Scientist: The target is a gamma-butyrobetaine hydroxylase-like N-terminal domain-containing protein from Pseudomonadota: MADEADWPIEIKLSRGGRILTVAWADGARHELAAELLRVESPSAEVQGHSAEQKTIVPGKRQVAIRDVQEVGSYAVRLVFDDGHSTGIYTWPALRAFGDEGAALFAAYEAALAERGLSRG

The starting design is a 91-residue minibinder: SKIVDELEKEARELLAEKKKEHRELFAKIKSPQMQFFYGMVMPWMEKQFERSIEEAKKKGDEERLRRYLERIKKRGEELAKEMEEQVKKEQ

Here is the predicted structure of the unmutated complex.
Amino acid sequence: MADEADWPIEIKLSRGGRILTVAWADGARHELAAELLRVESPSAEVQGHSAEQKTIVPGKRQVAIRDVQEVGSYAVRLVFDDGHSTGIYTWPALRAFGDEGAALFAAYEAALAERGLSRG
Amino acid sequence: SKIVDELEKEARELLAEKKKEHRELFAKIKSPQMQFFYGMVMPWMEKQFERSIEEAKKKGDEERLRRYLERIKKRGEELAKEMEEQVKKEQ
Repeated sequence: MADEADWPIEIKLSRGGRILTVAWADGARHELAAELLRVESPSAEVQGHSAEQKTIVPGKRQVAIRDVQEVGSYAVRLVFDDGHSTGIYTWPALRAFGDEGAALFAAYEAALAERGLSRG
Repeated sequence: SKIVDELEKEARELLAEKKKEHRELFAKIKSPQMQFFYGMVMPWMEKQFERSIEEAKKKGDEERLRRYLERIKKRGEELAKEMEEQVKKEQ
């Protein structure tokens, strides 16, 4: 039963910023890889203004999150050690990454392979 | 039950009130970045509350409906306050 299932109670960095851990009010807990969050960043740089404009970003295997900055009460901005800091991750976005992350990452890996690119 | 029906009605009326208030504030926000941000947050929050009310009503869960009434008020006020602050920053 959904309560406040999509409301985080804790967000923290672990493994030197390679993992963003999100604990949710419904008891769910997600460990989100910085690489996933970076290559799927909800930013104009990555997503563009339509699905057709999405950039497949290679070479991010070693990326880490350096800082987590609150944006209002409903999102965080993630600052990555590669200089990318324009992604704003709403609570629903973070929940979707937790629920769908494996599928998203598999699609990303396939897109890299199709283009002869690598995670690095 | 009758109590569950009355609590559901009260919750839906409160949600409608907050949706109207949020829409009026949203219309005053000029920053494209903040229009995008709140344009995503408002419908997400509304859907969460609508789903929660419906599920609690279906199970006849009076206690959960009372908690949701308080939650809609709290979260609705938080979002309105944040949008008000954004509108003031743009003046």

Where do they meet?

Colleague: Binder helices 2 and 3 cover a largely nonpolar target patch around Trp7, Tyr74, Ile88, Trp91 and Pro92, beside an acidic loop carrying Asp3, Glu4 and Asp6. Every structure and outcome here is a computational prediction, not a measurement.

Scientist: What does E82K do? In helix 3, Glu82 touches target Gly72 and Tyr74 and hydrogen-bonds to the side chain and backbone of Ser73.

Colleague: The variant ranks worse, with no reliable placement on the target. Lysine probably cannot replace glutamate as a hydrogen-bond acceptor.

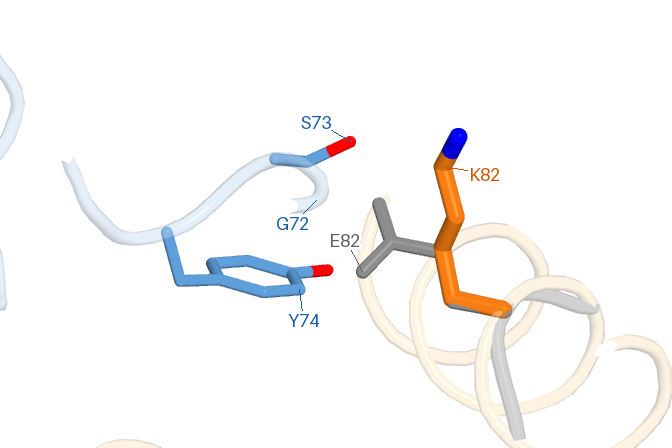
E82K overlaid on the parent pose near target Gly72, Ser73 and Tyr74, with the old side chain gray, the new one orange and target residues blue. In every panel, a dashed line is a polar contact in that particular model; the description keeps to bonds found in a majority of the models.

Scientist: And L79A? Nearby Leu79 rests against target Tyr74, with a backbone hydrogen bond to it.

Colleague: Predicted affinity decreases, and the binding geometry is uncertain. Alanine keeps the backbone, so the likely loss is leucine's nonpolar bulk against the ring.

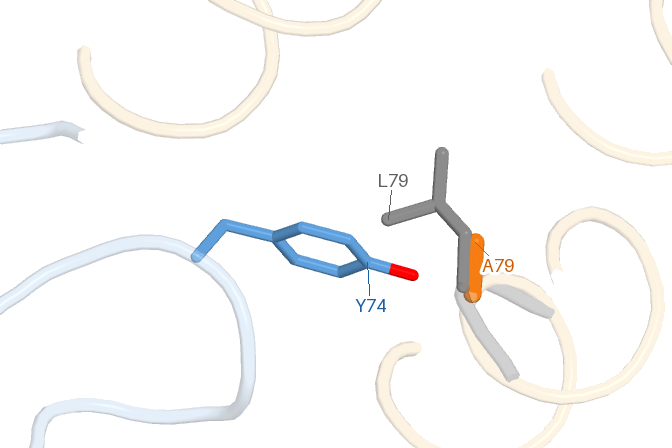
L79A overlaid on the parent pose beside target Tyr74.

Scientist: R71I replaces a helix 3 arginine that forms a salt bridge with target Glu4.

Colleague: It is predicted to bind more weakly. No dependable complex emerges, plausibly because isoleucine offers the acidic loop no charge.

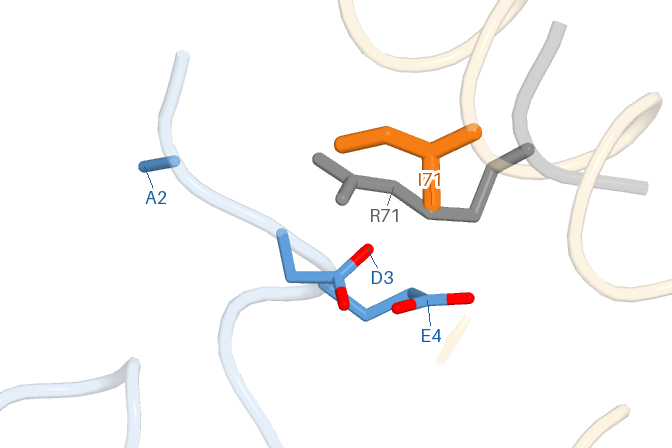
R71I with target Ala2, Asp3 and Glu4.

Scientist: What about F37L in helix 2? Phe37 lies against the target's strand residues Ala75, Ile88 and Thr90.

Colleague: Predicted affinity increases greatly, and this becomes the parent sequence. Leucine only grazes those residues and target Val71, while binder Gln33 gains contact with Ile88. Binder Gln48 loses its packing against target Asp6, and binder Arg75 its backbone hydrogen bond with target Tyr74. A smaller side chain may let the helix settle better, though the contacts hardly explain so large a gain.

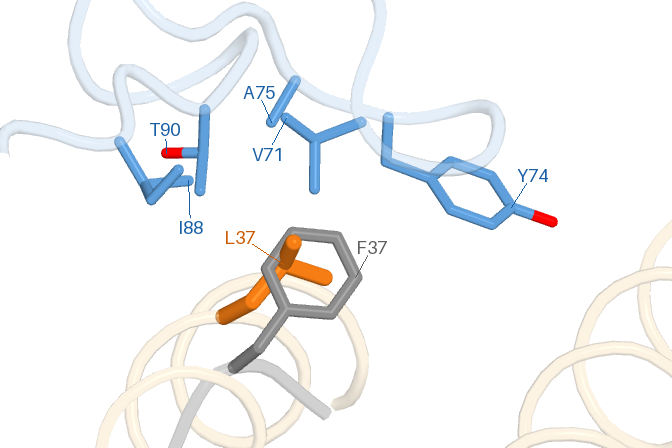
F37L with target Val71, Tyr74, Ala75, Ile88 and Thr90.

Scientist: How does R75A fare? Arg75, in helix 3, pairs with target Glu4 and leans on Trp7.

Colleague: It ranks far worse and has no trustworthy pose. Alanine presumably gives up both the salt bridge and the reach to the tryptophan.

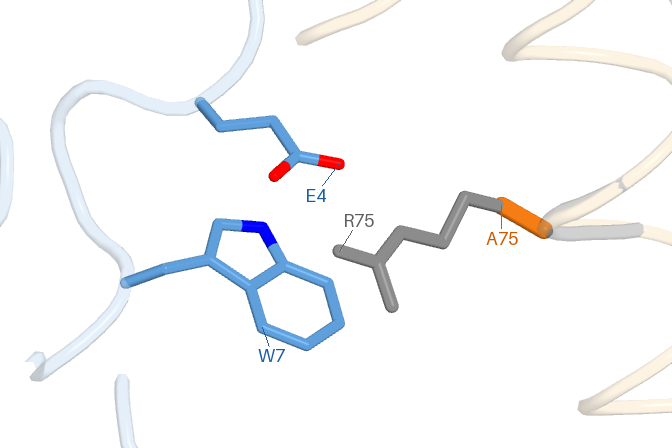
R75A overlaid on the parent pose near target Glu4 and Trp7.

Scientist: Q33Y changes the helix 2 glutamine that now touches target Ile88.

Colleague: That is computed to be strongly unfavorable. Tyrosine keeps the contact and adds a hydrogen bond to target Arg77, and binder Gln48 regains target Asp6, so the contacts leave the drop unexplained.

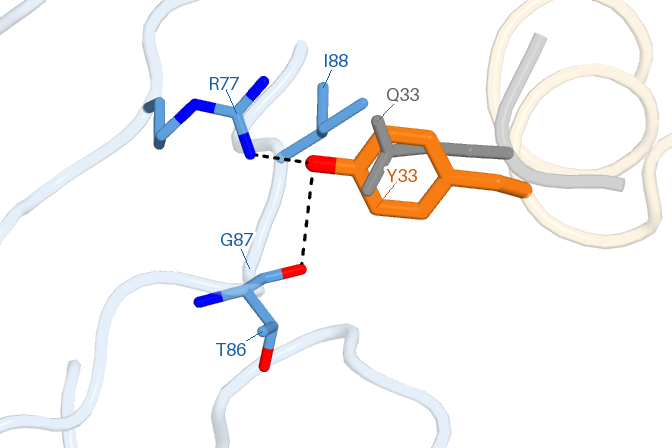
Q33Y with target Arg77, Thr86, Gly87 and Ile88.

Scientist: And Q33M, at the same spot against target Ile88?

Colleague: Predicted affinity is essentially unchanged, so glutamine stays. Methionine also lies against Ile88, apparently doing the same job.

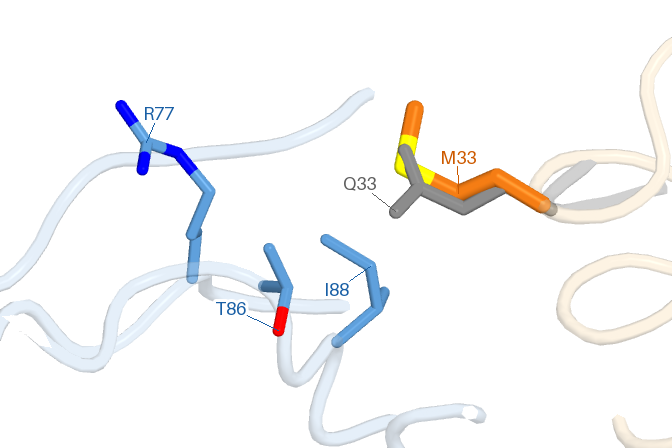
Q33M with target Arg77, Thr86 and Ile88.

Scientist: What happens with W44Y? Trp44, in helix 2, nestles among target Asp6, Trp7, Trp91 and Pro92.

Colleague: The variant is predicted to bind far more weakly and cannot be placed with confidence. Tyrosine's single ring probably fills this space less well than the larger indole.

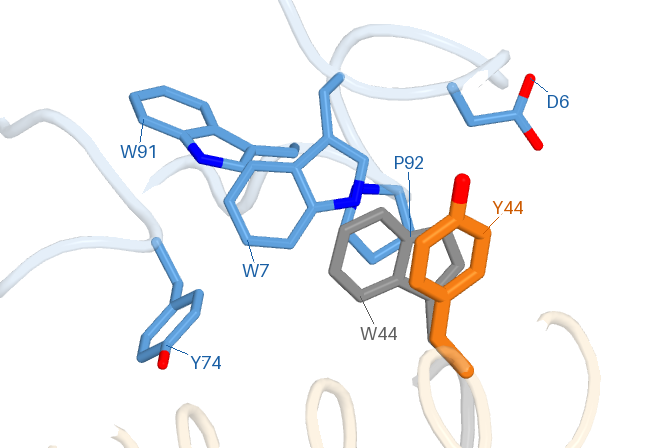
W44Y overlaid on the parent pose near target Asp6, Trp7, Tyr74, Trp91 and Pro92.

Scientist: Y38R alters a helix 2 tyrosine that only brushes target Tyr74.

Colleague: It ranks far worse, with no reliable binding geometry. So light a contact explains little. Perhaps tyrosine supports the binder's fold, or a charge is poorly tolerated beside the nonpolar patch.

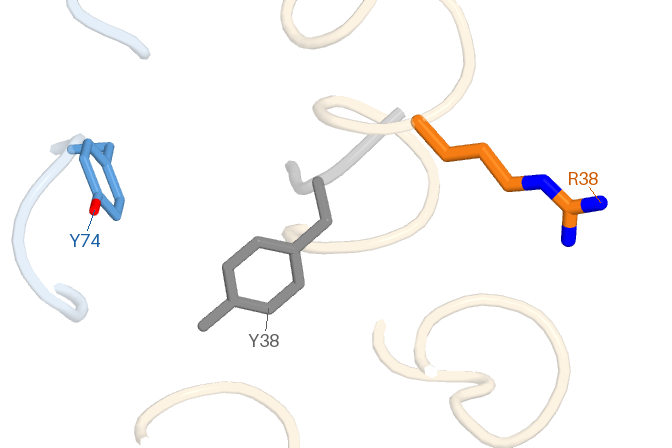
Y38R overlaid on the parent pose beside target Tyr74.

Scientist: R75Q puts a polar amide where arginine meets target Glu4 and Trp7. What follows?

Colleague: It is expected to reduce affinity sharply, and the pose is uncertain. Glutamine is shorter and neutral, which suggests that polarity alone is insufficient.

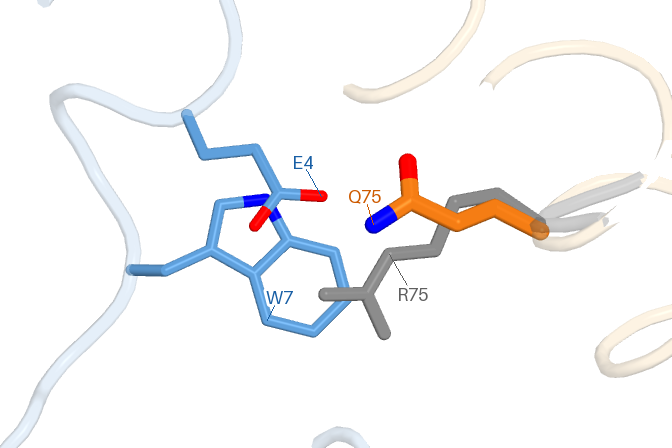
R75Q overlaid on the parent pose near target Glu4 and Trp7.

Scientist: And S52F? Ser52, in helix 2, just reaches target Asp3.

Colleague: It ranks about the same and is not kept. Phenylalanine makes fuller contact with Asp3, but a nonpolar ring probably gains little beside a carboxylate.

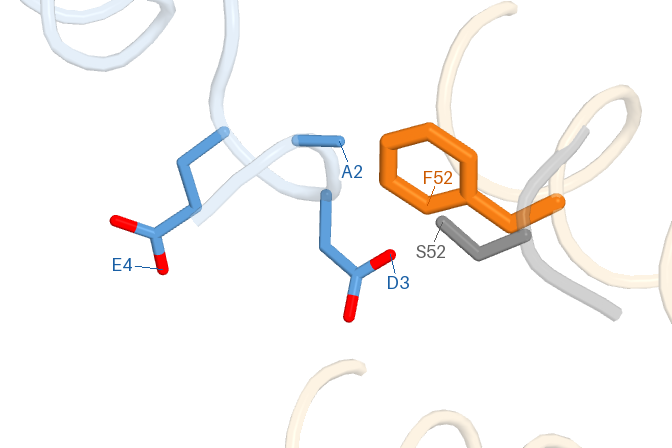
S52F with target Ala2, Asp3 and Glu4.

Scientist: Q48K replaces a helix 2 glutamine in glancing contact with target Asp6.

Colleague: It is computed to be neutral, so Gln48 remains. Lysine forms a salt bridge with Asp6, but the cost of taking both charges out of water may cancel the benefit.

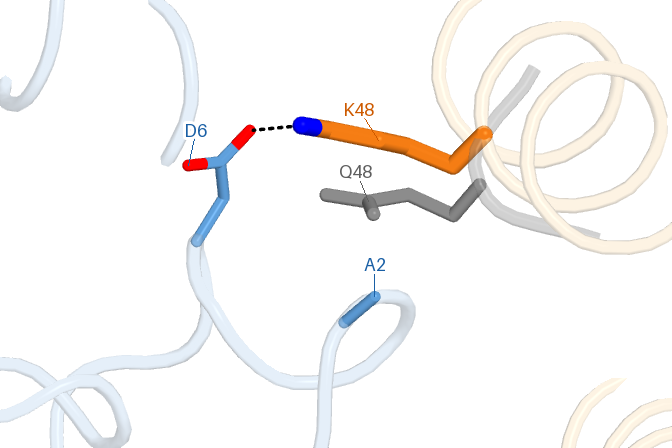
Q48K with target Ala2 and Asp6.

Scientist: What does S52E do to that serine skimming target Asp3?

Colleague: The variant is predicted to bind more tightly and becomes the parent sequence, retaining F37L. Glu52 hydrogen-bonds to the backbone of target Glu4, and binder Met40 gains contact with target Ala93. Holding the loop's backbone may outweigh adding a negative charge near it.

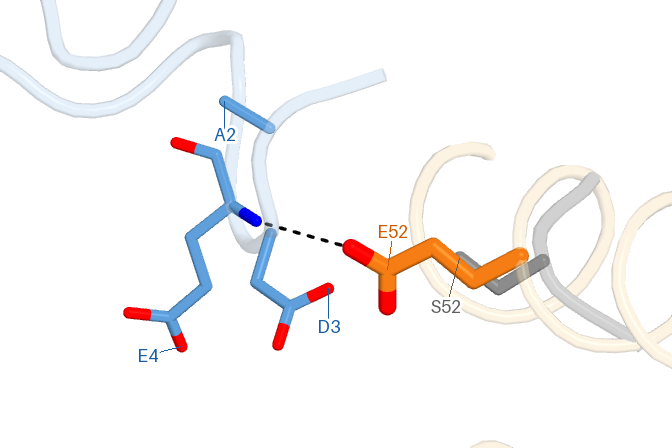
S52E with target Ala2, Asp3 and Glu4.

Scientist: How about R71N? Binder Arg71 now forms salt bridges with both target Asp3 and Glu4.

Colleague: Predicted affinity decreases steeply. Asparagine manages only a hydrogen bond to Glu4. Binder Leu37 loses target Ala75, and binder Gln48 and Glu52 lose their hydrogen bonds to target Trp7 and Glu4, respectively. As with isoleucine, the missing long, positive side chain is the likely cause.

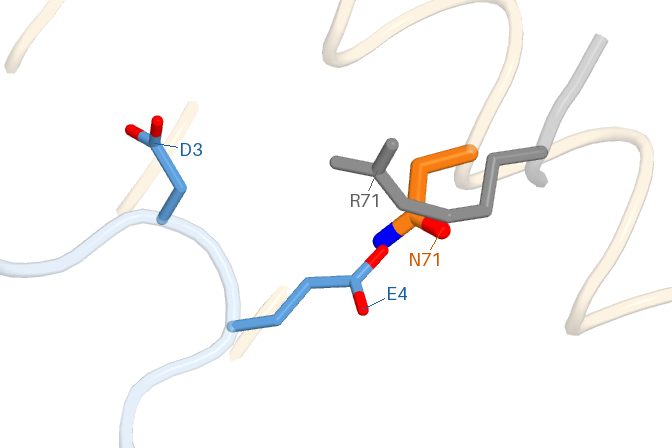
R71N with target Asp3 and Glu4.

Scientist: E82Y puts an aromatic ring where glutamate meets target Gly72, Ser73 and Tyr74.

Colleague: It ranks far worse, without a credible bound arrangement. Together with the lysine result, this suggests that the loop around Ser73 prefers a carboxylate.

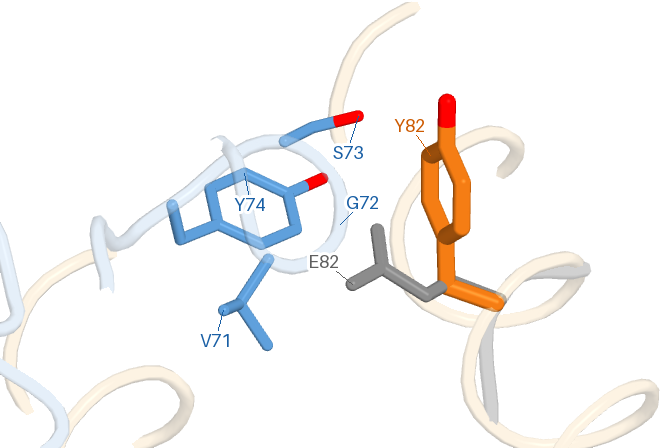
E82Y overlaid on the parent pose near target Val71, Gly72, Ser73 and Tyr74.

Scientist: And R75H, at the arginine spanning target Glu4 and Trp7?

Colleague: It is computed to be highly unfavorable. Histidine still touches Trp7 but lacks the salt bridge. Binder Leu37 also loses target Ala75 and Ile88, and binder Met40 loses target Ala93. All three replacements point to a need for arginine's charge and reach.

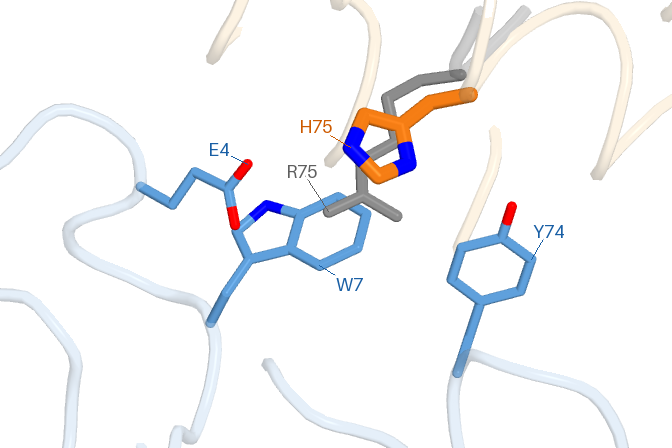
R75H with target Glu4, Trp7 and Tyr74.

Scientist: Y68I replaces a helix 3 tyrosine that hydrogen-bonds to target Asp3. How does it compare?

Colleague: It is expected to enhance affinity and is carried forward. Isoleucine has no persistent target contact, but binder Arg64 gains a salt bridge with Asp3, and binder Met45 meets target Trp7. Removing tyrosine may let the loop settle against arginine, even though binder Glu52 now sits near the like-charged Asp3.

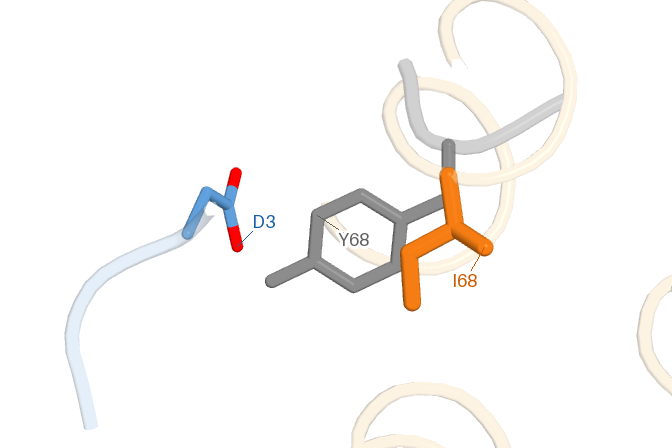
Y68I with target Asp3.

Scientist: Which design ranks best overall?

Colleague: F37L+S52E+Y68I, which ranks far better than the start and has a confidently predicted interface: SKIVDELEKEARELLAEKKKEHRELFAKIKSPQMQFLYGMVMPWMEKQFEREIEEAKKKGDEERLRRILERIKKRGEELAKEMEEQVKKEQ

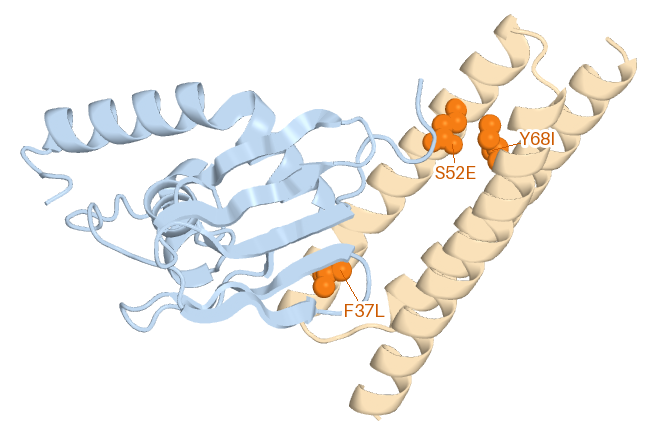
The final complex, with the target pale blue, the binder pale orange and the side chains of F37L+S52E+Y68I as orange spheres.

Scientist: So what does this target want from a binder?

Colleague: The predictions favor a nonpolar center: binder Trp44 against target Trp7, Trp91 and Pro92, binder Leu79 against target Tyr74, and leucine rather than phenylalanine at position 37 over the strands. Around it, they favor binder Arg71 and Arg75 pairing with the acidic loop, Glu52 holding that loop's backbone, and Glu82 hydrogen-bonding to target Ser73. They also prefer isoleucine to tyrosine at binder position 68.

They argue against shrinking binder Trp44 or Leu79, neutralizing either arginine, replacing Glu82, or introducing tyrosine at 33 or arginine at 38. An added contact alone, as with Q48K or S52F, need not raise predicted affinity.